Biochemist: The target is a DUF167 domain-containing protein from Rubrobacter: MDEGFLLEAGDGGTLLRVHVSPGSGRSRIAGSYGGNALKVRVGAPPTQGRANAELRRFVAGLLGMKPSDVELVRGSSAREKVLFLKGVEPEGVAGAFDEYLRGG

The starting binder is: DYFRRLRRSPRIREIIREYRRRLRRRRPRDLREEGRAFREELRAAMREVLGPDAPQTPEEQDQLARQYALNVYLELLLQRFFQNQ

A model of the two together, with the target as the first chain:
């Protein structure tokens, strides 16, 4: 059942589906996963808490948001996660991804 | 269940293919505005494909079409940067 979208409008913000690959090196967008998630390599030790904190920091920085505005709402101990991005619309998030990929 | 029926529709596939062609030719300045015609076309096709099972309100229909348009754009964007290695 493949019903998910990478970005979905939520109440007061945007839901973002991610697939996380922990590892060494810098955090970066690494592509798409399964056609419905953003693939993100997270540059943090495999310790669950550190990977989640780094994911939030990376996404927040990419969007020009505070880490506290990036909420992990599903999958705290799983590779597939859902983030809620407070106060931004899906089109704005997509634009920020576009800028990141073109400038970085 | 909507997505299974919609993905199997040749009409829905052609609408999405045409939108991909438009996005390849030109980077949109405003994703919401650039997707308007696509959303209108998709809404009409969804009503035909789904009939009485379609989302009941115009707002729900527009929301579904908006999600399709946005994710088509993102798929193309990611393909551009992760397939041309």
């Amino acid at each position: 059942m493949d019903e998910g979208f990478l970005l979905e409008a939520g109440d007061g913000g945007t839901l973002l589906r991610v697939h996380v690959s922990p590892g060494s090196g810098r955090s970066r967008i690494a592509g798409s996963y399964g056609g419905n998630a953003l693939k993100v390599r997270v540059g943090a030790p495999p310790t669950q808490g550190r990977a989640n904190a780094e994911l939030r920091r990376f996404v927040a920085g990419l969007l020009g948001m505070k880490p506290s505005d990036v909420e992990l709402v599903r999958g705290s101990s799983a590779r597939e996660k859902v983030l809620f991005l407070k106060g931004v619309e899906p089109e704005g998030v997509a634009g920020a991804f576009d800028e990141y990929l073109r400038g970085g | 269940d909507y997505f299974r029926r919609l993905r199997r529709s040749p009409r829905i596939r052609e609408i999405i293919r045409e939108y991909r062609r438009r996005l390849r030719r030109r980077r949109p300045r405003d994703l919401r505005e650039e997707g308007r015609a696509f959303r209108e076309e998709l809404r009409a096709a969804m009503r035909e494909v789904l009939g009485p099972d379609a989302p009941q309100t115009p707002e729900e229909q527009d929301q579904l079409a908006r999600q399709y348009a946005l994710n088509v754009y993102l798929e193309l964007l990611l393909q551009r940067f992760f397939q041309n290695q």

Structural biologist: Structures and binding effects alike are computed, not measured, and may be mistaken.

Biochemist: What do F3Y, L70I, L74F and F82E do to the binder?

Structural biologist: F3 starts against target E3 and F5, L70 against target L7, P90, E91 and A94, L74 against target L7 and A94, and F82 against target I29 to G31 and L101. The predicted effect is positive, making this the running best. F74 additionally reaches target L6 and F97, and E82 hydrogen-bonds to target S32. Fuller hydrophobic packing and polar pairing may each help.

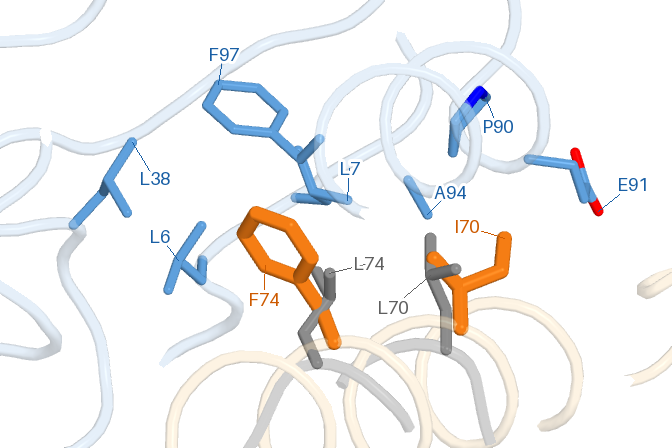
L74F and L70I near target L6, L7, P90 and F97, with old side chains gray, new ones orange and target residues blue. In every panel, a dashed line is a polar contact in that particular model; the text follows the consensus of the predictions, so the two can differ.

Biochemist: What about R36E, N71R, L77I and E82Y?

Structural biologist: R36 has no steady contact, N71 hydrogen-bonds to the backbone of target L6 and L7, L77 touches target D98, and E82 pairs with target S32. The modelled interaction gets much weaker. Y82 keeps the bonds to S32, but R71 loses its backbone bonds, suggesting that asparagine's short amide fits better.

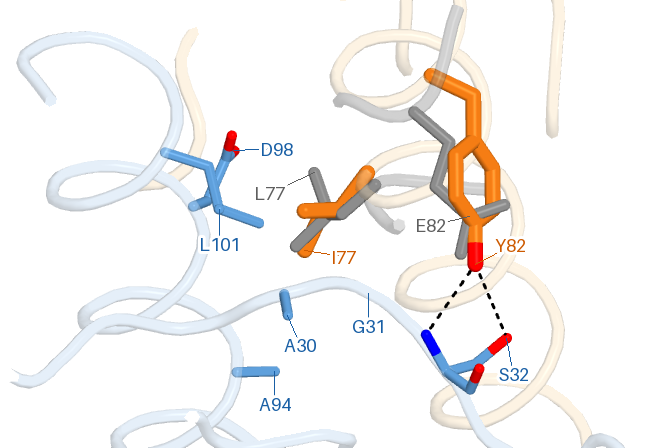
E82Y and L77I near target G31, S32, D98 and L101.

Biochemist: And I16S with V72Q?

Structural biologist: Neither original residue steadily touches the target. This design is more likely to bind, by the model, and becomes the running best. The new polar residues make no steady contact either. Binder R27 gains a salt bridge to target E99, but any benefit is presumably indirect.

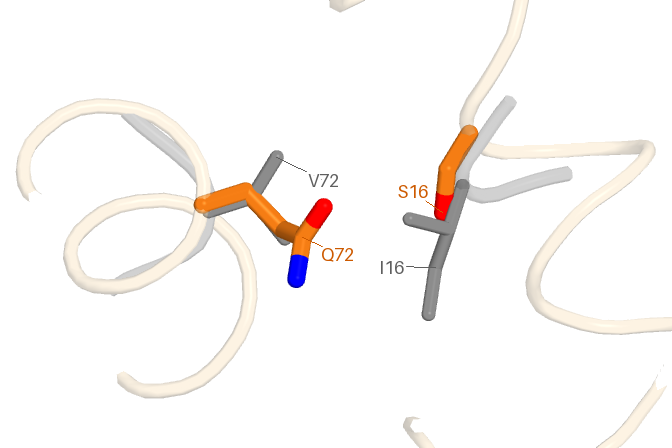
I16S and V72Q, with no target residue close enough to draw.

Biochemist: How do D30S, E34Q and L76F fare?

Structural biologist: These positions also lack steady target contacts. The predicted effect is negative. The replacements stay off the target, while binder R27 and R32 lose salt bridges to target E99 and E89, respectively. Why is unclear.

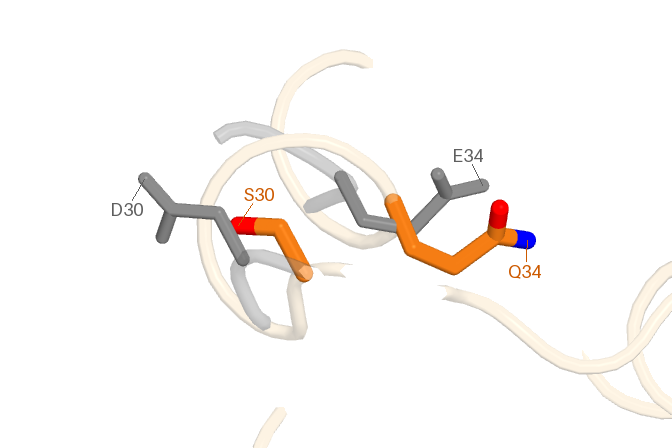
D30S and E34Q, with no target residue near enough to show.

Biochemist: What happens with R27S, L31I and L77M?

Structural biologist: R27 forms salt bridges with target D98 and E99, L31 rests against target E91, and L77 against D98. The design is predicted to bind more weakly. M77 keeps its contact, but S27 and I31 lose theirs, and binder R32's salt bridges disappear. Poorer charge pairing with this acidic helix is a plausible cause.

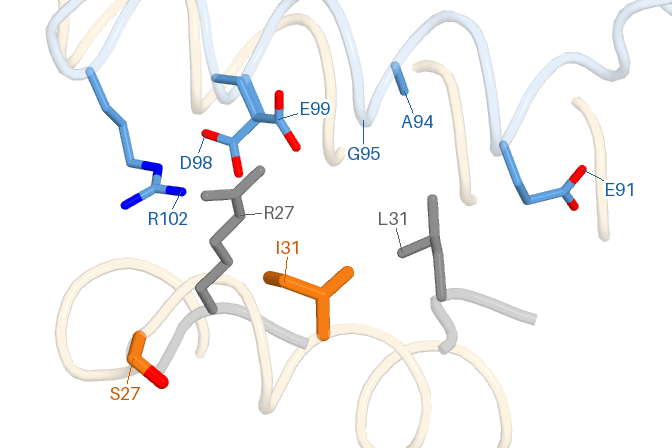
R27S and L31I near target E91, D98, E99 and R102.

Biochemist: Suppose we take Y3W, I70P and F81Y?

Structural biologist: Y3 lies against target G4 and F5, I70 against target L7, P90 and E91, and F81 against target I29, A30 and L101. Binding is far less likely, by the model. Y81 adds a hydrogen bond to I29's backbone, but W3 loses G4 and P70 loses L7. Proline may also distort the binder's main contact helix.

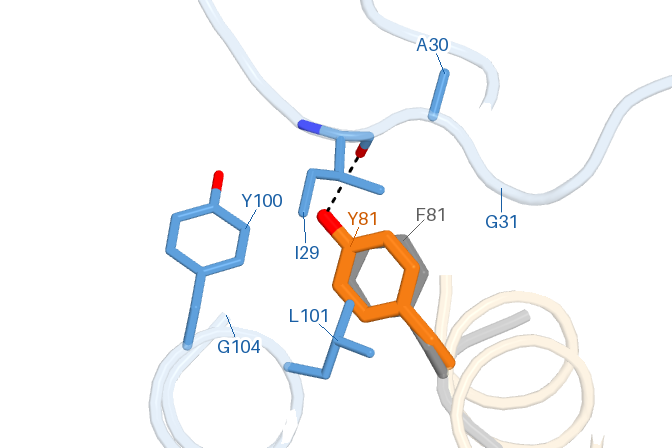
F81Y near target I29, A30 and L101.

Biochemist: What of R66L, N71M and F74K?

Structural biologist: R66 pairs with target E89 and E91, N71 bonds to the target backbone, and F74 nestles among target L6, L7 and F97. The predicted effect is strongly negative, and no reliable bound arrangement emerges. Removing polar partners while putting a charge into a hydrophobic patch could explain that.

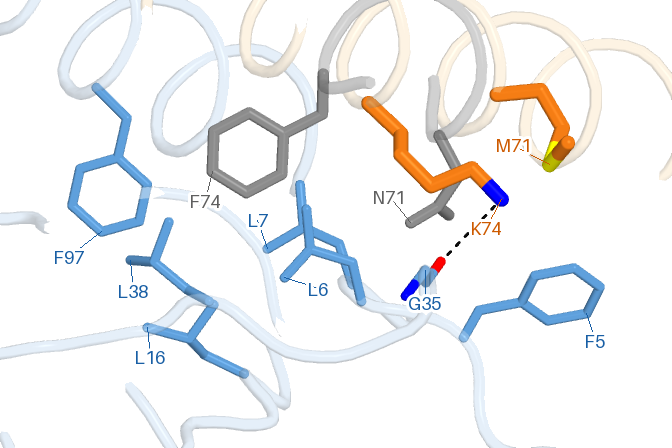
F74K and N71M near target F5, L6, L7 and F97.

Biochemist: How about R4K, R27D, R66N and F81I?

Structural biologist: R4 has no steady partner, R27 and R66 pair with the target's acidic residues, and F81 covers target I29, A30 and L101. The modelled interaction weakens greatly. I81 keeps those contacts, but D27 merely grazes target R102, and N66 only hydrogen-bonds to target E91. The lost salt bridges, including binder R32's, probably matter.

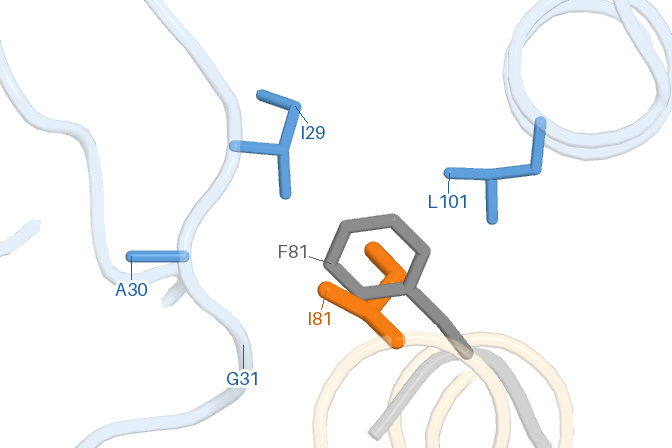
F81I near target I29, A30, G31 and L101.

Biochemist: And L31I, R32Y, L64W and R80Q?

Structural biologist: L31 touches target E91, R32 forms salt bridges with target E89 and E91, L64 meets target F5, and R80 sits near the like-charged target R102. Predicted binding is about unchanged, so the running best stays. I31 and Y32 touch E91, and W64 touches F5. R32's charge may be dispensable, or removing R80's repulsion may compensate.

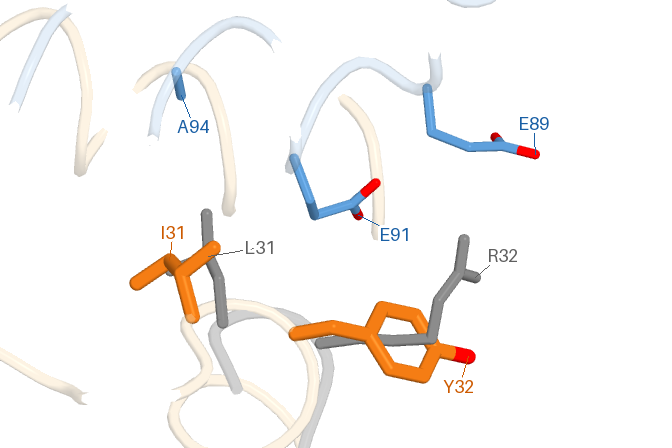
R32Y and L31I near target E89, E91 and A94.

Biochemist: What comes of D1N with R27D?

Structural biologist: D1 just brushes target E3 and G4, while R27 pairs with target D98 and E99. The model makes this design less likely to bind. N1 hydrogen-bonds to E3's backbone, but D27 has no steady contact, and binder R32 again loses its salt bridges. An aspartate facing acids is probably repelled.

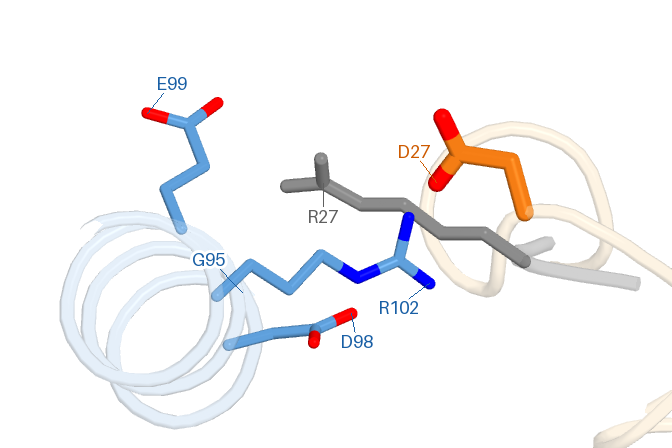
R27D near target D98, E99 and R102.

Biochemist: What do M46F, F74V and Q79L do?

Structural biologist: M46 and Q79 have no lasting target contact, while F74 touches target L6, L7 and F97. The design is predicted to bind more tightly and becomes the running best. V74 trades L7 for target A94, so this patch apparently accepts a smaller hydrophobic residue. F46 and L79 stay off the target and might stabilize the binder, so the credit can't be assigned.

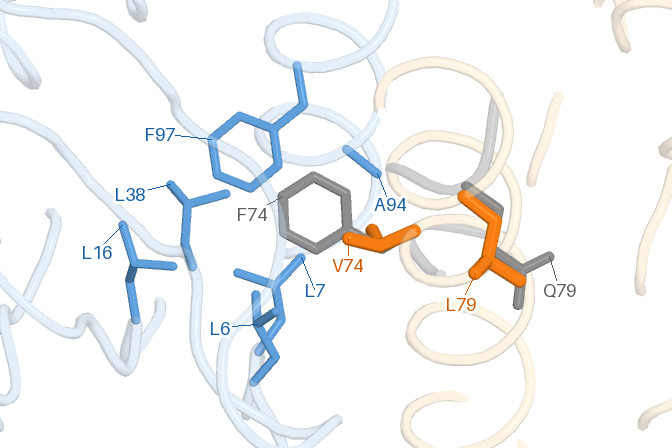
F74V and Q79L, with target L6, L7, A94 and F97.

Biochemist: What about I70N, L78Y and F81L?

Structural biologist: I70 contacts target P90 and E91, L78 target G31, S32 and L38, and F81 target A30 and L101. The modelled interaction gets far weaker. Y78 keeps its neighbours, but N70 loses P90 and L81 loses A30. Binder Q67 and N71 also lose bonds to the backbone of target A9 and L7, respectively, suggesting a poorer fit along the helix.

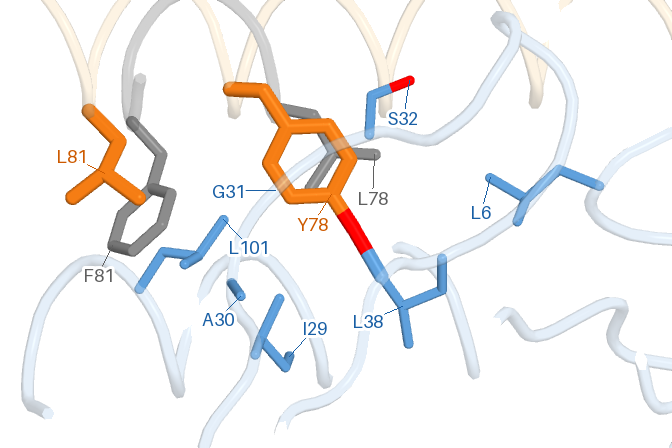
L78Y and F81L near target A30, G31, L38 and L101.

Biochemist: How do R4L, R66E, Y73F and L78F turn out?

Structural biologist: R4 pairs with target E3, and R66 with target E89 and E91. Y73 hydrogen-bonds to target D98, and L78 touches target G31, S32 and L38. The predicted effect is sharply negative. F78 gains hydrophobic neighbours, but L4 loses the salt bridge, F73 loses the hydrogen bond, and E66 puts an acid beside E91. These polar costs probably dominate.

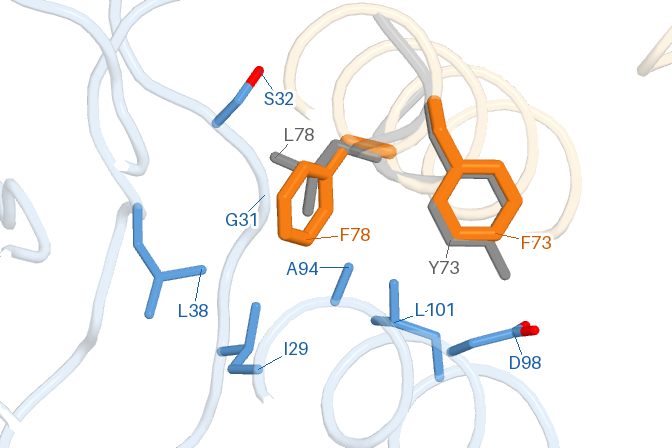
L78F and Y73F near target I29, L38, D98 and L101.

Biochemist: And Y3V with L64F?

Structural biologist: Y3 touches target G4, F5 and N36 and hydrogen-bonds to target G35's backbone, while L64 also touches F5. This design is predicted to bind much more weakly. Both replacements contact only F5. Since the bulky W64 appeared tolerable earlier, losing tyrosine's reach and hydrogen bond is the likelier cause.

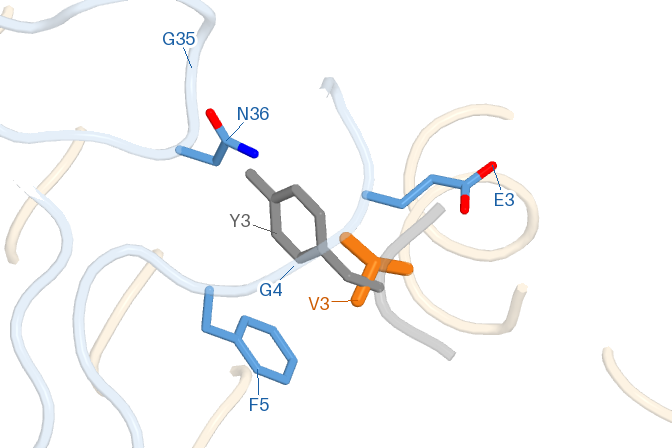
Y3V near target G4, F5, G35 and N36.

Biochemist: What happens with R8E, Q63R, I70P and E82F?

Structural biologist: R8 has no steady contact, Q63 skims target A9, I70 meets target P90 and E91, and E82 bonds to target S32. By the model, binding becomes much less likely, and the binder's placement is too uncertain to read contacts. The starting design accommodates F82, so I suspect the mid-helix proline, though nothing isolates it.

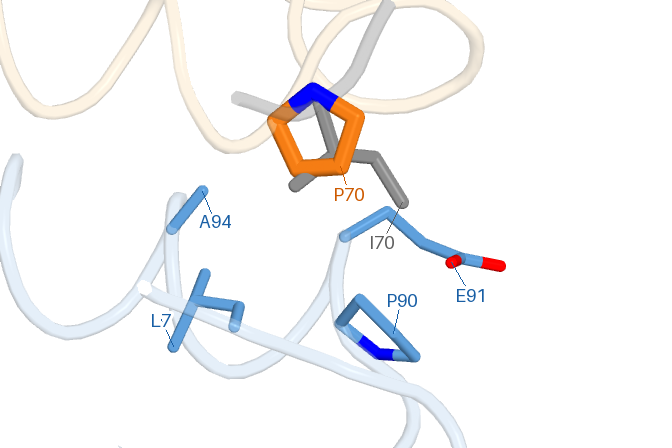
I70P near target L7, P90, E91 and A94.

Biochemist: How about R27E with Y73F?

Structural biologist: Both original residues engage target D98, R27 through a salt bridge and Y73 through a hydrogen bond, and R27 also pairs with target E99. The modelled interaction gets much weaker. E27 makes no steady contact, and F73 touches only target A94. Leaving D98 without these polar partners is probably costly.

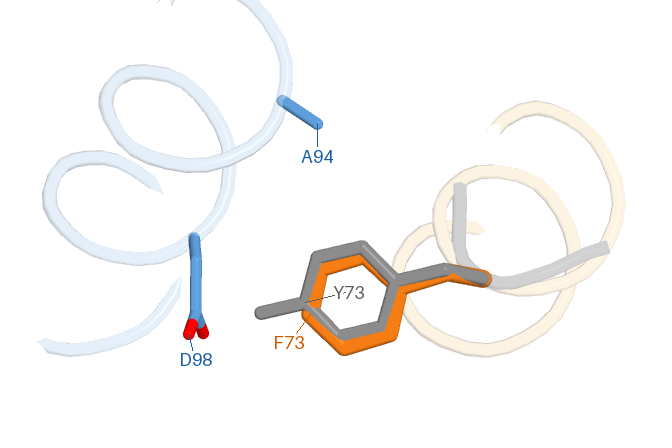
Y73F near target A94 and D98.

Biochemist: What of R32F, L64E, Y68F and E82K?

Structural biologist: R32 pairs with target E89 and E91, L64 and Y68 lie against target F5, and E82 bonds to target S32. The predicted effect is large and negative. Only F68 keeps its contact, and binder R27 and R66 lose salt bridges too. Glutamate probably suits F5's ring poorly, and lysine's side chain cannot accept hydrogen bonds as E82 can.

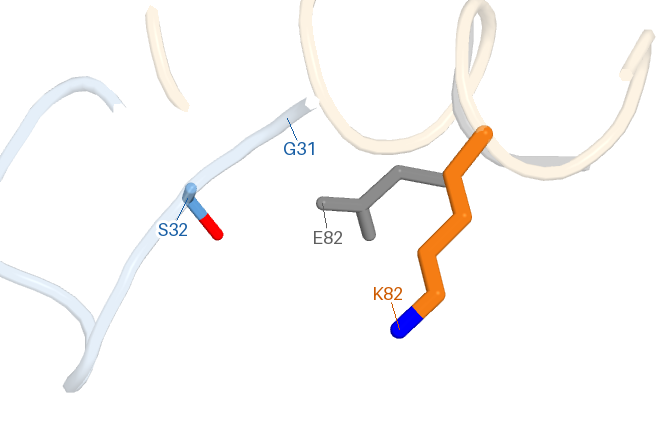
E82K near target G31 and S32.

Biochemist: Which design is best overall?

Structural biologist: The one carrying F3Y, I16S, M46F, L70I, V72Q, L74V, Q79L and F82E. It has a confidently modelled interface and is predicted to bind much more tightly than the start.

Its sequence is: DYYRRLRRSPRIREISREYRRRLRRRRPRDLREEGRAFREELRAAFREVLGPDAPQTPEEQDQLARQYAINQYVELLLLRFEQNQ

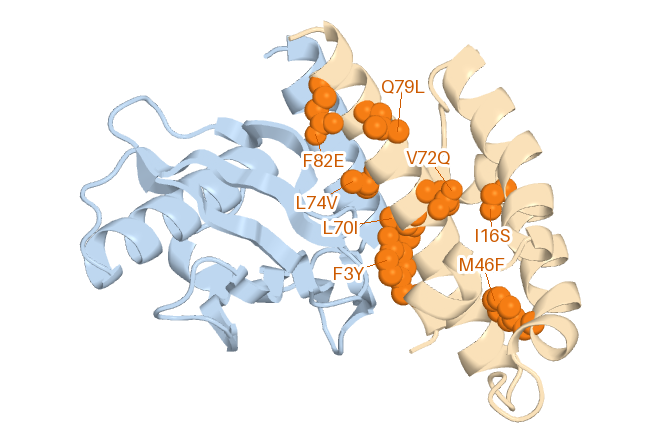
The whole final complex, target pale blue and binder pale orange, with side chains that differ from the start as orange spheres.

Biochemist: So what does this target want from a binder?

Structural biologist: The predictions favor a helix with hydrophobic I70, V74, L78 and F81, covering target P90, L6, F97, L38 and L101, while binder L64 and Y68 meet target F5. They favor hydrogen bonds from binder Y3, Q67 and N71 to the target backbone, from Y73 to target D98, and from E82 to target S32. Arginines at binder 27 and 66 suit the target's acidic D98, E99, E89 and E91, while position 32 seems more flexible.

They disfavor acids at binder 27, 64 or 66, proline at 70, lysine at 74 or 82, a small residue at 3, and losing N71's amide or Y73's hydroxyl. The mutations all come in groups, so each preference remains an inference.